Engineer: The site on this PB1 domain-containing protein from Rotaria combines a greasy helix face, an exposed strand edge and scattered charges. A minibinder has to cover the nonpolar surface while finding partners for any polar groups it buries.

The target is: MANQLDVLATIEANLQQAIQRKKPQEQIKTLKFEFDGQIRACCLSKSFTYSDLLQCIKKLFGHRILLSIDLIQCLFSRDNILRLSITNDEDLNKVLAISEINGSNKLNFLLIRKKSHIILLHLYC

The starting binder is: SDDGLYYFYFELYDRDEDGNIITNTANIFYDADEEEIDFELYFPKPSEELMDRLLDIIERLFFQ

This is the structural model for those sequences.
Amino acid sequence: MANQLDVLATIEANLQQAIQRKKPQEQIKTLKFEFDGQIRACCLSKSFTYSDLLQCIKKLFGHRILLSIDLIQCLFSRDNILRLSITNDEDLNKVLAISEINGSNKLNFLLIRKKSHIILLHLYC
Amino acid sequence: SDDGLYYFYFELYDRDEDGNIITNTANIFYDADEEEIDFELYFPKPSEELMDRLLDIIERLFFQ
Repeated sequence: MANQLDVLATIEANLQQAIQRKKPQEQIKTLKFEFDGQIRACCLSKSFTYSDLLQCIKKLFGHRILLSIDLIQCLFSRDNILRLSITNDEDLNKVLAISEINGSNKLNFLLIRKKSHIILLHLYC
Repeated sequence: SDDGLYYFYFELYDRDEDGNIITNTANIFYDADEEEIDFELYFPKPSEELMDRLLDIIERLFFQ
């Protein structure tokens, strides 16, 4: 089995072969999401709305994922101490403003699972 | 390619603390004519460092 550095180098070589140098780069955000022991990532090419964020989450985790999520938080610090909850466009705009001030093109999100309650009907007798 | 559309699929293997093999998947979509990239990375949490290294490569190649 090839080690991780060899695999990453192979991936880089394959991607580099496809790239054609042409237009100036546009501002693109990398979105990384953590949910239930999974880390998934995608990107958006410009400023995005709360609806776009939810669409990304559905793309990565499946159509019904929003039924399982209680809270979306953006994490800003290296040790994840600074967190902002996102429930609407106003919350997201604060996050995007902070990202722009920090010069960061990467956003880290924590998706907090709803507490599950299973109601079982168990006594007939 | 003739139309400049590329699809890359990679499987990246990792091991958890118990030695079990973790399979990570990366799907990368690149339109060279429009210079547009989209990607979907699916990694279990123990592979977070590997995802971050792959994201660094993608950002270096496409976002600079």

Analyst: Every structure and binding effect we discuss is computed, not measured.

Engineer: The first variant changes binder Leu12 to Phe and Asp33 to Ser. Leu12 rests on target Val7 and Ile11; Asp33 has no steady partner. Stronger or weaker?

Analyst: Neither; predicted binding is comparable, so the starting design stays. Phe12 keeps only target Val7, so the extra bulk apparently adds little.

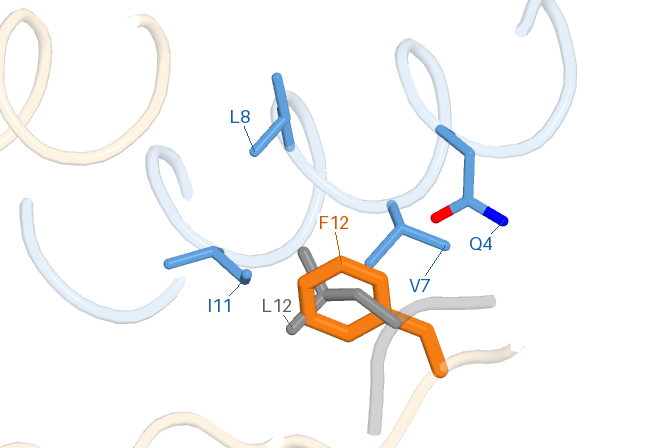
Leu12 to Phe, with the old side chain gray, the new orange, and target Gln4, Val7, Leu8 and Ile11 blue. Dashes in these pictures mark polar contacts in a single prediction; the text counts only contacts that most of the models share.

Engineer: How does affinity change with Asp38 to Tyr and Glu48 to Asp? The originals form salt bridges with target Lys59 and Lys32, respectively.

Analyst: Predicted affinity falls sharply, and no reliable pose emerges. Removing one acid and shortening the other may disrupt both bridges.

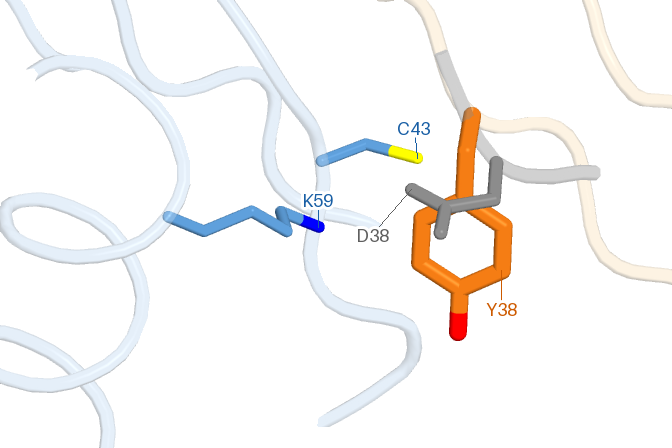
Asp38 to Tyr, overlaid on the earlier pose beside target Cys43 and Lys59.

Engineer: What is your verdict on Ile28 to Phe, Glu40 to Gln, Met51 to Lys and Arg53 to Tyr? In order, they touch target Leu15; Lys59 and Leu60; Lys32 and Ile39 through Ala41; and Leu8.

Analyst: Very unfavourable in the prediction, with no dependable placement. Lys51 might be repelled by target Lys32 and Arg40, though its effect isn't isolated.

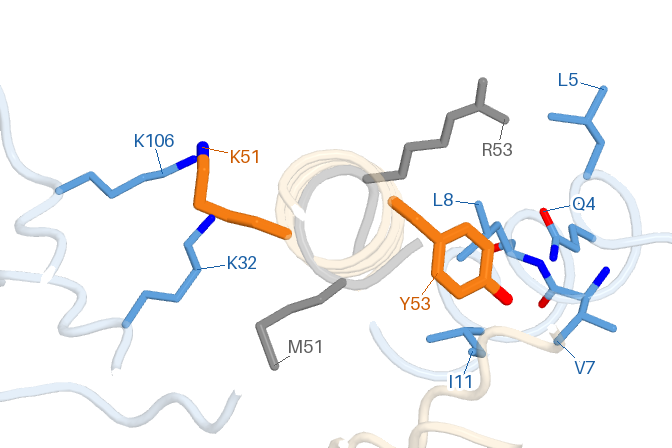
Met51 to Lys and Arg53 to Tyr, overlaid on the earlier pose near target Leu8, Ile11 and Lys32.

Engineer: Take Leu5 to Lys, Glu40 to Met, Tyr42 to Phe and Pro44 to Asp. Glu40 meets target Lys59 and Leu60, Tyr42 meets target Arg40 and Leu60, and the others make little or no contact. Stronger or weaker?

Analyst: Predicted stronger, making this the best design so far, and all four carry forward. Their partners are unchanged, but the less polar Met40 and Phe42 may suit target Leu60 better.

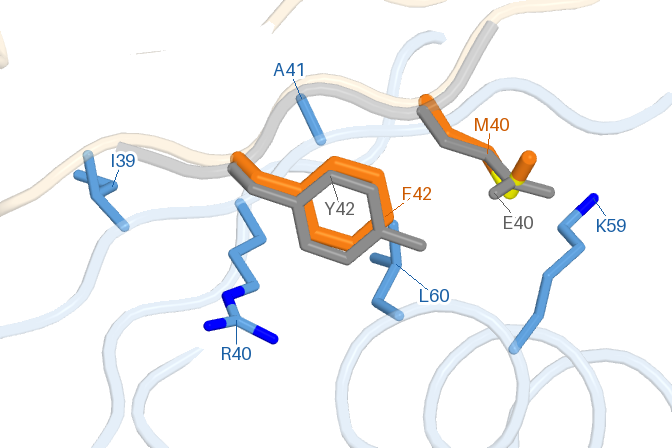
Tyr42 to Phe and Glu40 to Met, with target Arg40, Lys59 and Leu60.

Engineer: Describe the effect of Phe8 to Ile, Asp14 to Glu, Glu48 to Gly and Leu54 to Phe. On the target, Phe8 covers Asn14, Leu15 and Ala18, while the others engage Gln4, Lys32 and Ile11, respectively.

Analyst: Predicted affinity drops steeply. Ile8 keeps only target Leu15, Phe54 moves to target Leu8, and the hydrogen bond to Gln4 and bridge to Lys32 vanish. These losses probably add up.

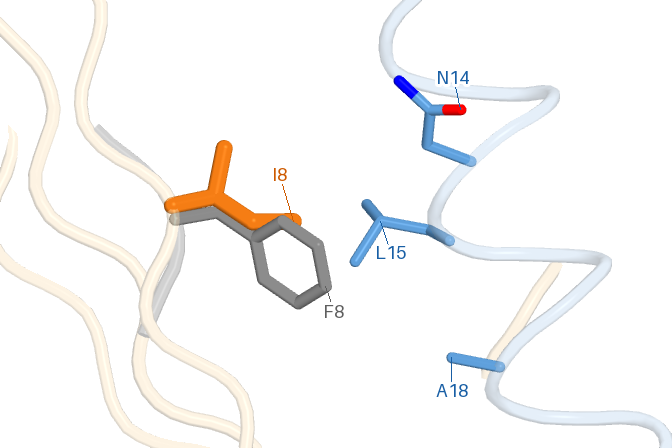
Phe8 to Ile, with target Asn14, Leu15 and Ala18.

Engineer: Your verdict on Phe39 to Tyr and Asp52 to Leu? Phe39 sits against target Thr30 and Ala41 through Cys43; Asp52 pairs with target Lys32.

Analyst: Unfavourable; modelled binding goes far down and the pose is uncertain. Burying a hydroxyl and losing a salt bridge could both cost.

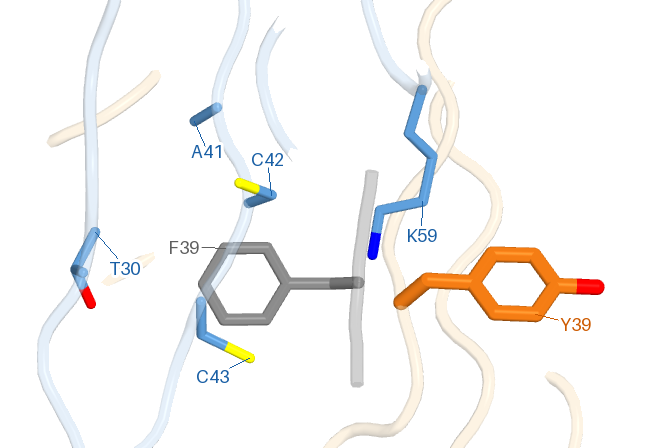
Phe39 to Tyr, overlaid on the earlier pose near target Thr30, Ala41, Cys42 and Cys43.

Engineer: Would Leu41 to Ile with Glu59 to Pro be stronger or weaker? Leu41 contacts target Ala41 through both side chain and backbone; Glu59 has no steady partner.

Analyst: Predicted much weaker, without a trustworthy pose. Proline may disturb the binder's helix, so isoleucine can't be judged separately.

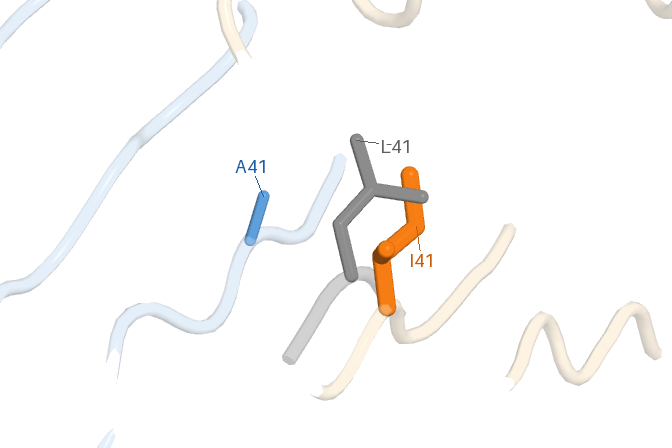
Leu41 to Ile, with target Ala41.

Engineer: What happens with Leu41 to Tyr, Phe42 to Trp, Asp44 to His and Phe62 to Leu? Leu41 touches target Ala41, Phe42 target Arg40 and Leu60, and Phe62 target Leu15 and Ile19. Asp44 only grazes the surface.

Analyst: Predicted affinity plunges, leaving no reliable contacts to read. Two enlarged neighbours may crowd the paired strands.

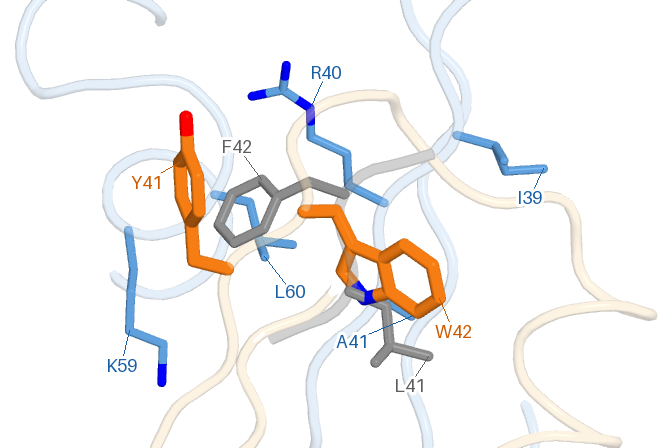
Leu41 to Tyr and Phe42 to Trp, overlaid on the earlier pose near target Arg40, Ala41 and Leu60.

Engineer: How do you judge Phe8 to Leu and Lys45 to Pro? Phe8 lies on the target helix; Lys45 pairs with target Glu34 and makes a backbone hydrogen bond with target Gly37.

Analyst: Strongly unfavourable for predicted binding. Leu8 misses target Ala18, and Pro45 holds neither partner, plausibly because proline lacks both a charge and an amide hydrogen.

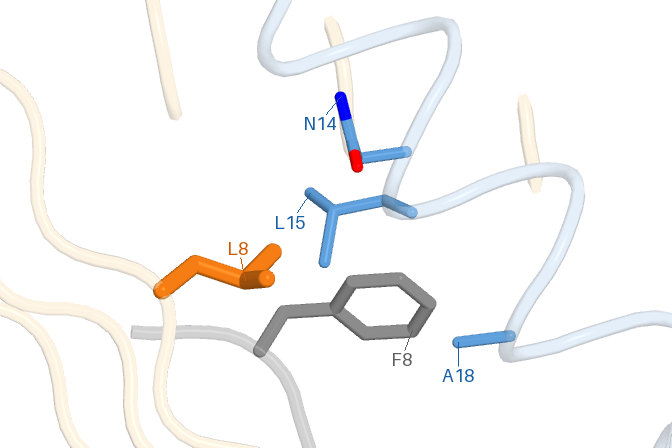
Phe8 to Leu, with target Asn14, Leu15 and Ala18.

Engineer: Consider Glu35 to Gly and Gln64 to Asn. Glu35 leans on target Lys23, which Gln64 brushes. Stronger or weaker?

Analyst: Stronger in the prediction, so both join the best design so far. Gly35 skims target Lys23 through Glu26, Asn64 has no steady contact, and binder Asp38 loses its salt bridge. The contacts don't explain the gain.

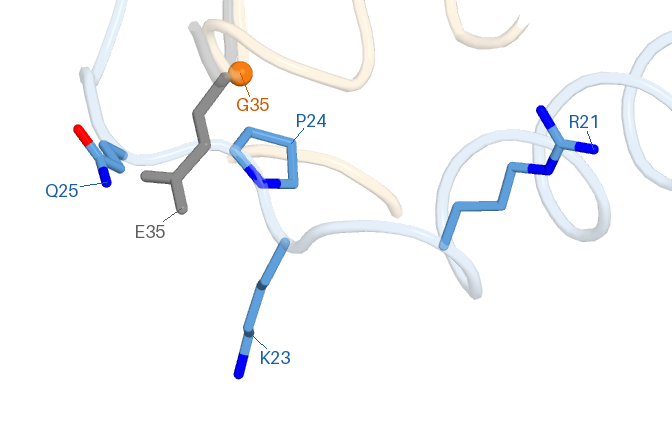
Glu35 to Gly, with target Arg21, Lys23, Pro24 and Gln25.

Engineer: How does affinity respond to Leu41 to Met, Lys45 to Phe and Asp52 to Ser? They engage target Ala41; Glu34 and Gly37; and Lys32 and Lys106.

Analyst: Predicted affinity falls a long way, with placement unresolved. Losing the salt bridges of two residues is a plausible cause.

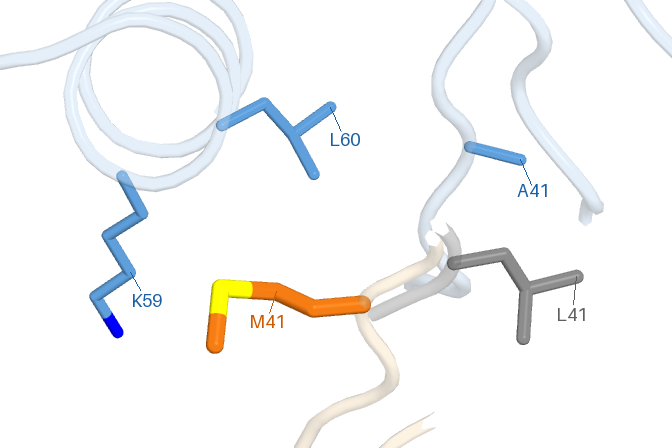
Leu41 to Met, with target Ala41, Lys59 and Leu60.

Engineer: Your verdict on Glu34 to Lys, Pro46 to Asp and Phe62 to Val? The first two graze target loops, and Phe62 now rests on target Ile19 and Pro24.

Analyst: Favourable; predicted binding goes up, and all three enter the best design so far. Val62 meets target Pro24 and Ile28, binder Phe10 gains target Val7 and Thr10, and binder Ala32 gains target Arg21. The smaller valine may let the binder settle differently, but can't take sole credit.

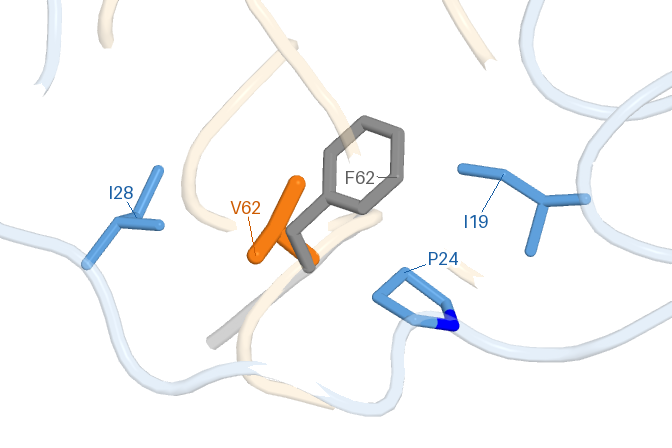
Phe62 to Val, with target Ile19, Pro24 and Ile28.

Engineer: Take Gly4 to Lys, Phe10 to Gln, Tyr13 to Phe and Asp44 to Gln. Phe10 covers target Val7, Thr10 and Ile11, Tyr13 has a backbone hydrogen bond with target Gln4, and the others hardly touch. Stronger or weaker?

Analyst: Predicted far weaker. The pose shifts, Gln10 merely brushes target Arg40, and Phe13 loses contact. Replacing a nonpolar anchor with an amide probably contributes.

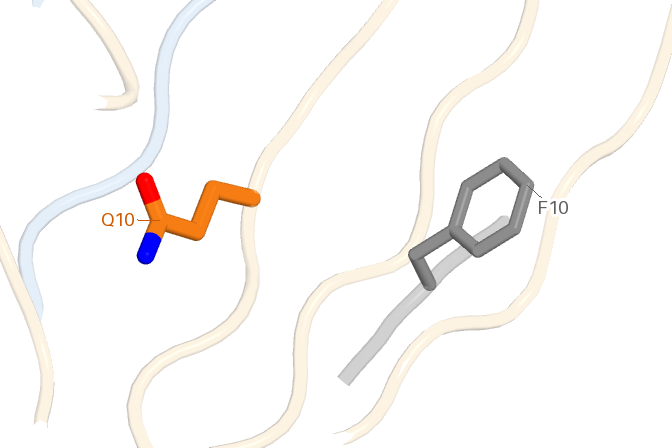
Phe10 to Gln, with the old binder overlaid on the new pose and no target residue close enough to draw.

Engineer: Describe the effect of Tyr13 to Trp, Lys34 to Val and Glu36 to Gln. Tyr13 bonds to target Gln4, Lys34 grazes target Lys22 and Gln25, and Glu36 lies near the like charge of target Glu26.

Analyst: Predicted affinity holds steady, so none is kept. Trp13 retains the backbone bond, while Val34 and Gln36 touch only lightly. Removing the like charge brings no evident gain in this combination.

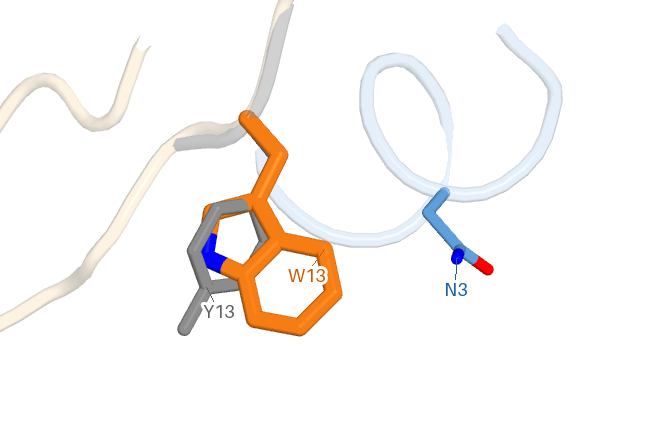
Tyr13 to Trp, with target Asn3.

Engineer: How do you judge Glu11 to His, Leu41 to Phe and Leu54 to Gln? Glu11 skims target Val7, Leu41 holds target Ala41, and Leu54 covers target Leu8 and Ile11.

Analyst: Unfavourable; expected binding drops greatly, with no credible pose. Phe41 may be too bulky, and Gln54 too polar for its patch.

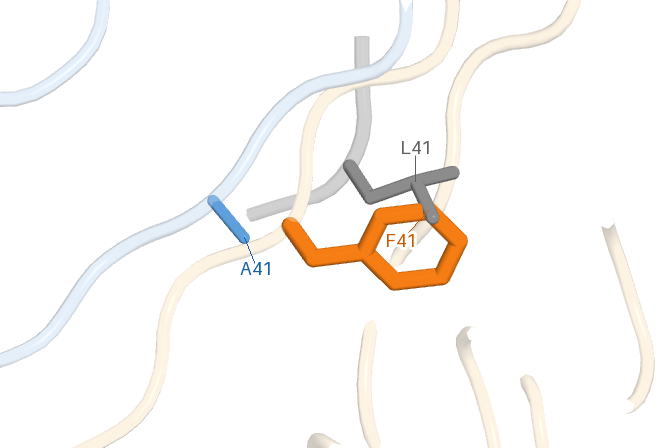
Leu41 to Phe, with target Ala41.

Engineer: Would Phe42 to Ala, Phe43 to Leu and Met51 to Leu be stronger or weaker? They touch target Arg40 and Leu60; Ile39; and Lys32 and Ile39 through Ala41.

Analyst: Predicted much weaker. Ala42 loses target Leu60, Leu43 keeps only its backbone bond, and Leu51 loses target Arg40 and Ala41. Strand pairing seems to need side-chain packing around it.

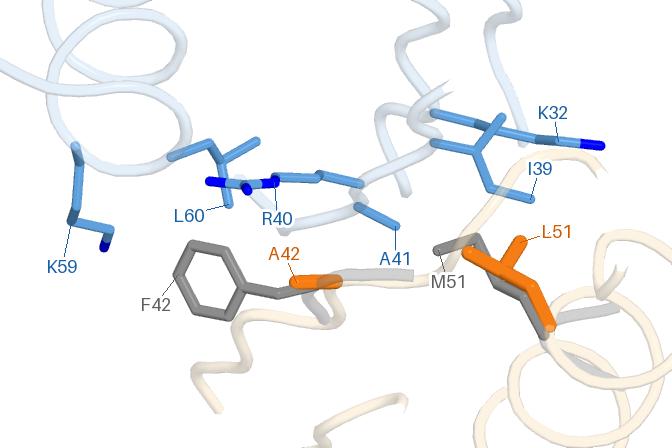
Met51 to Leu and Phe42 to Ala, with target Lys32, Ile39, Arg40, Ala41 and Leu60.

Engineer: What follows from Leu12 to His, Glu36 to Asp, Leu41 to Ile and Leu61 to Phe? The first three sit by target Val7, Glu26 and Ala41; Leu61 contacts target Glu12, Leu15, Gln16 and Ile19.

Analyst: Predicted affinity falls heavily. Ile41 keeps its contacts and Asp36 has none, while His12 trades target Val7 for Gln4 and Phe61 shifts toward target Ala18 and Pro24. Binder Phe8 and Phe10 also lose contacts, suggesting disturbed packing along the target helix.

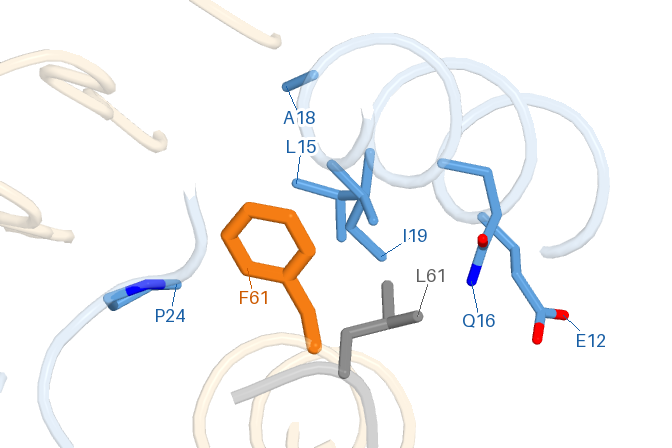
Leu61 to Phe, with target Glu12, Leu15, Gln16, Ala18, Ile19 and Pro24.

Engineer: Your verdict on Asp38 to Arg and Asp44 to Tyr? Asp38 is again paired with target Lys59, and Asp44 grazes target Gly37 and Ile39.

Analyst: Neutral; predicted binding is flat, and neither is kept. Tyr44 stays peripheral. Arg38 bridges to target Glu26 and touches Cys43, perhaps offsetting the lost pairing.

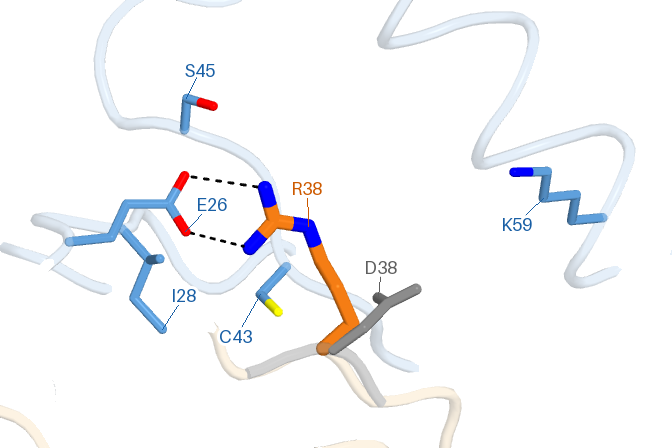
Asp38 to Arg, with target Glu26, Cys43 and Lys59.

Engineer: Which design is best overall?

Analyst: The one combining Leu5 to Lys, Glu34 to Lys, Glu35 to Gly, Glu40 to Met, Tyr42 to Phe, Pro44 to Asp, Pro46 to Asp, Phe62 to Val and Gln64 to Asn. It is predicted to bind far better than the start, with a confidently modelled interface.

Its sequence is: SDDGKYYFYFELYDRDEDGNIITNTANIFYDADKGEIDFMLFFDKDSEELMDRLLDIIERLVFN

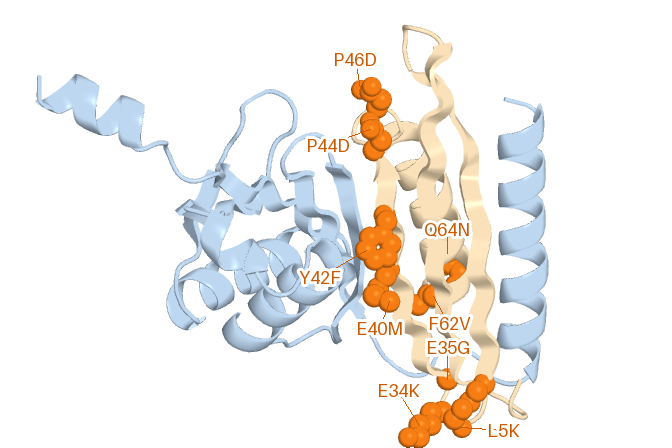
The final complex, with the target pale blue, the binder pale orange and the changed side chains as orange spheres.

Engineer: So what does this target want from a binder?

Analyst: The predictions favour backbone bonds from binder Leu41, Phe43 and Lys45 to target Ala41, Ile39 and Gly37, surrounded by the binder's nonpolar Phe39, Met40, Phe42 and Met51. Against the target helix, they favour aromatic rings at binder positions 8 and 10 and leucines at 54 and 61. Binder Glu48 and Asp52 complement target Lys32, and Lys45 complements target Glu34. Small residues at binder positions 35 and 62 accompany gains, while 13, 38 and 44 can tolerate some change.

They argue against polar replacements for the nonpolar anchors, rings at binder position 41, stripping the central salt bridges, and proline at 45 or in the helix. Since every variant combines substitutions, each single-position preference remains an inference.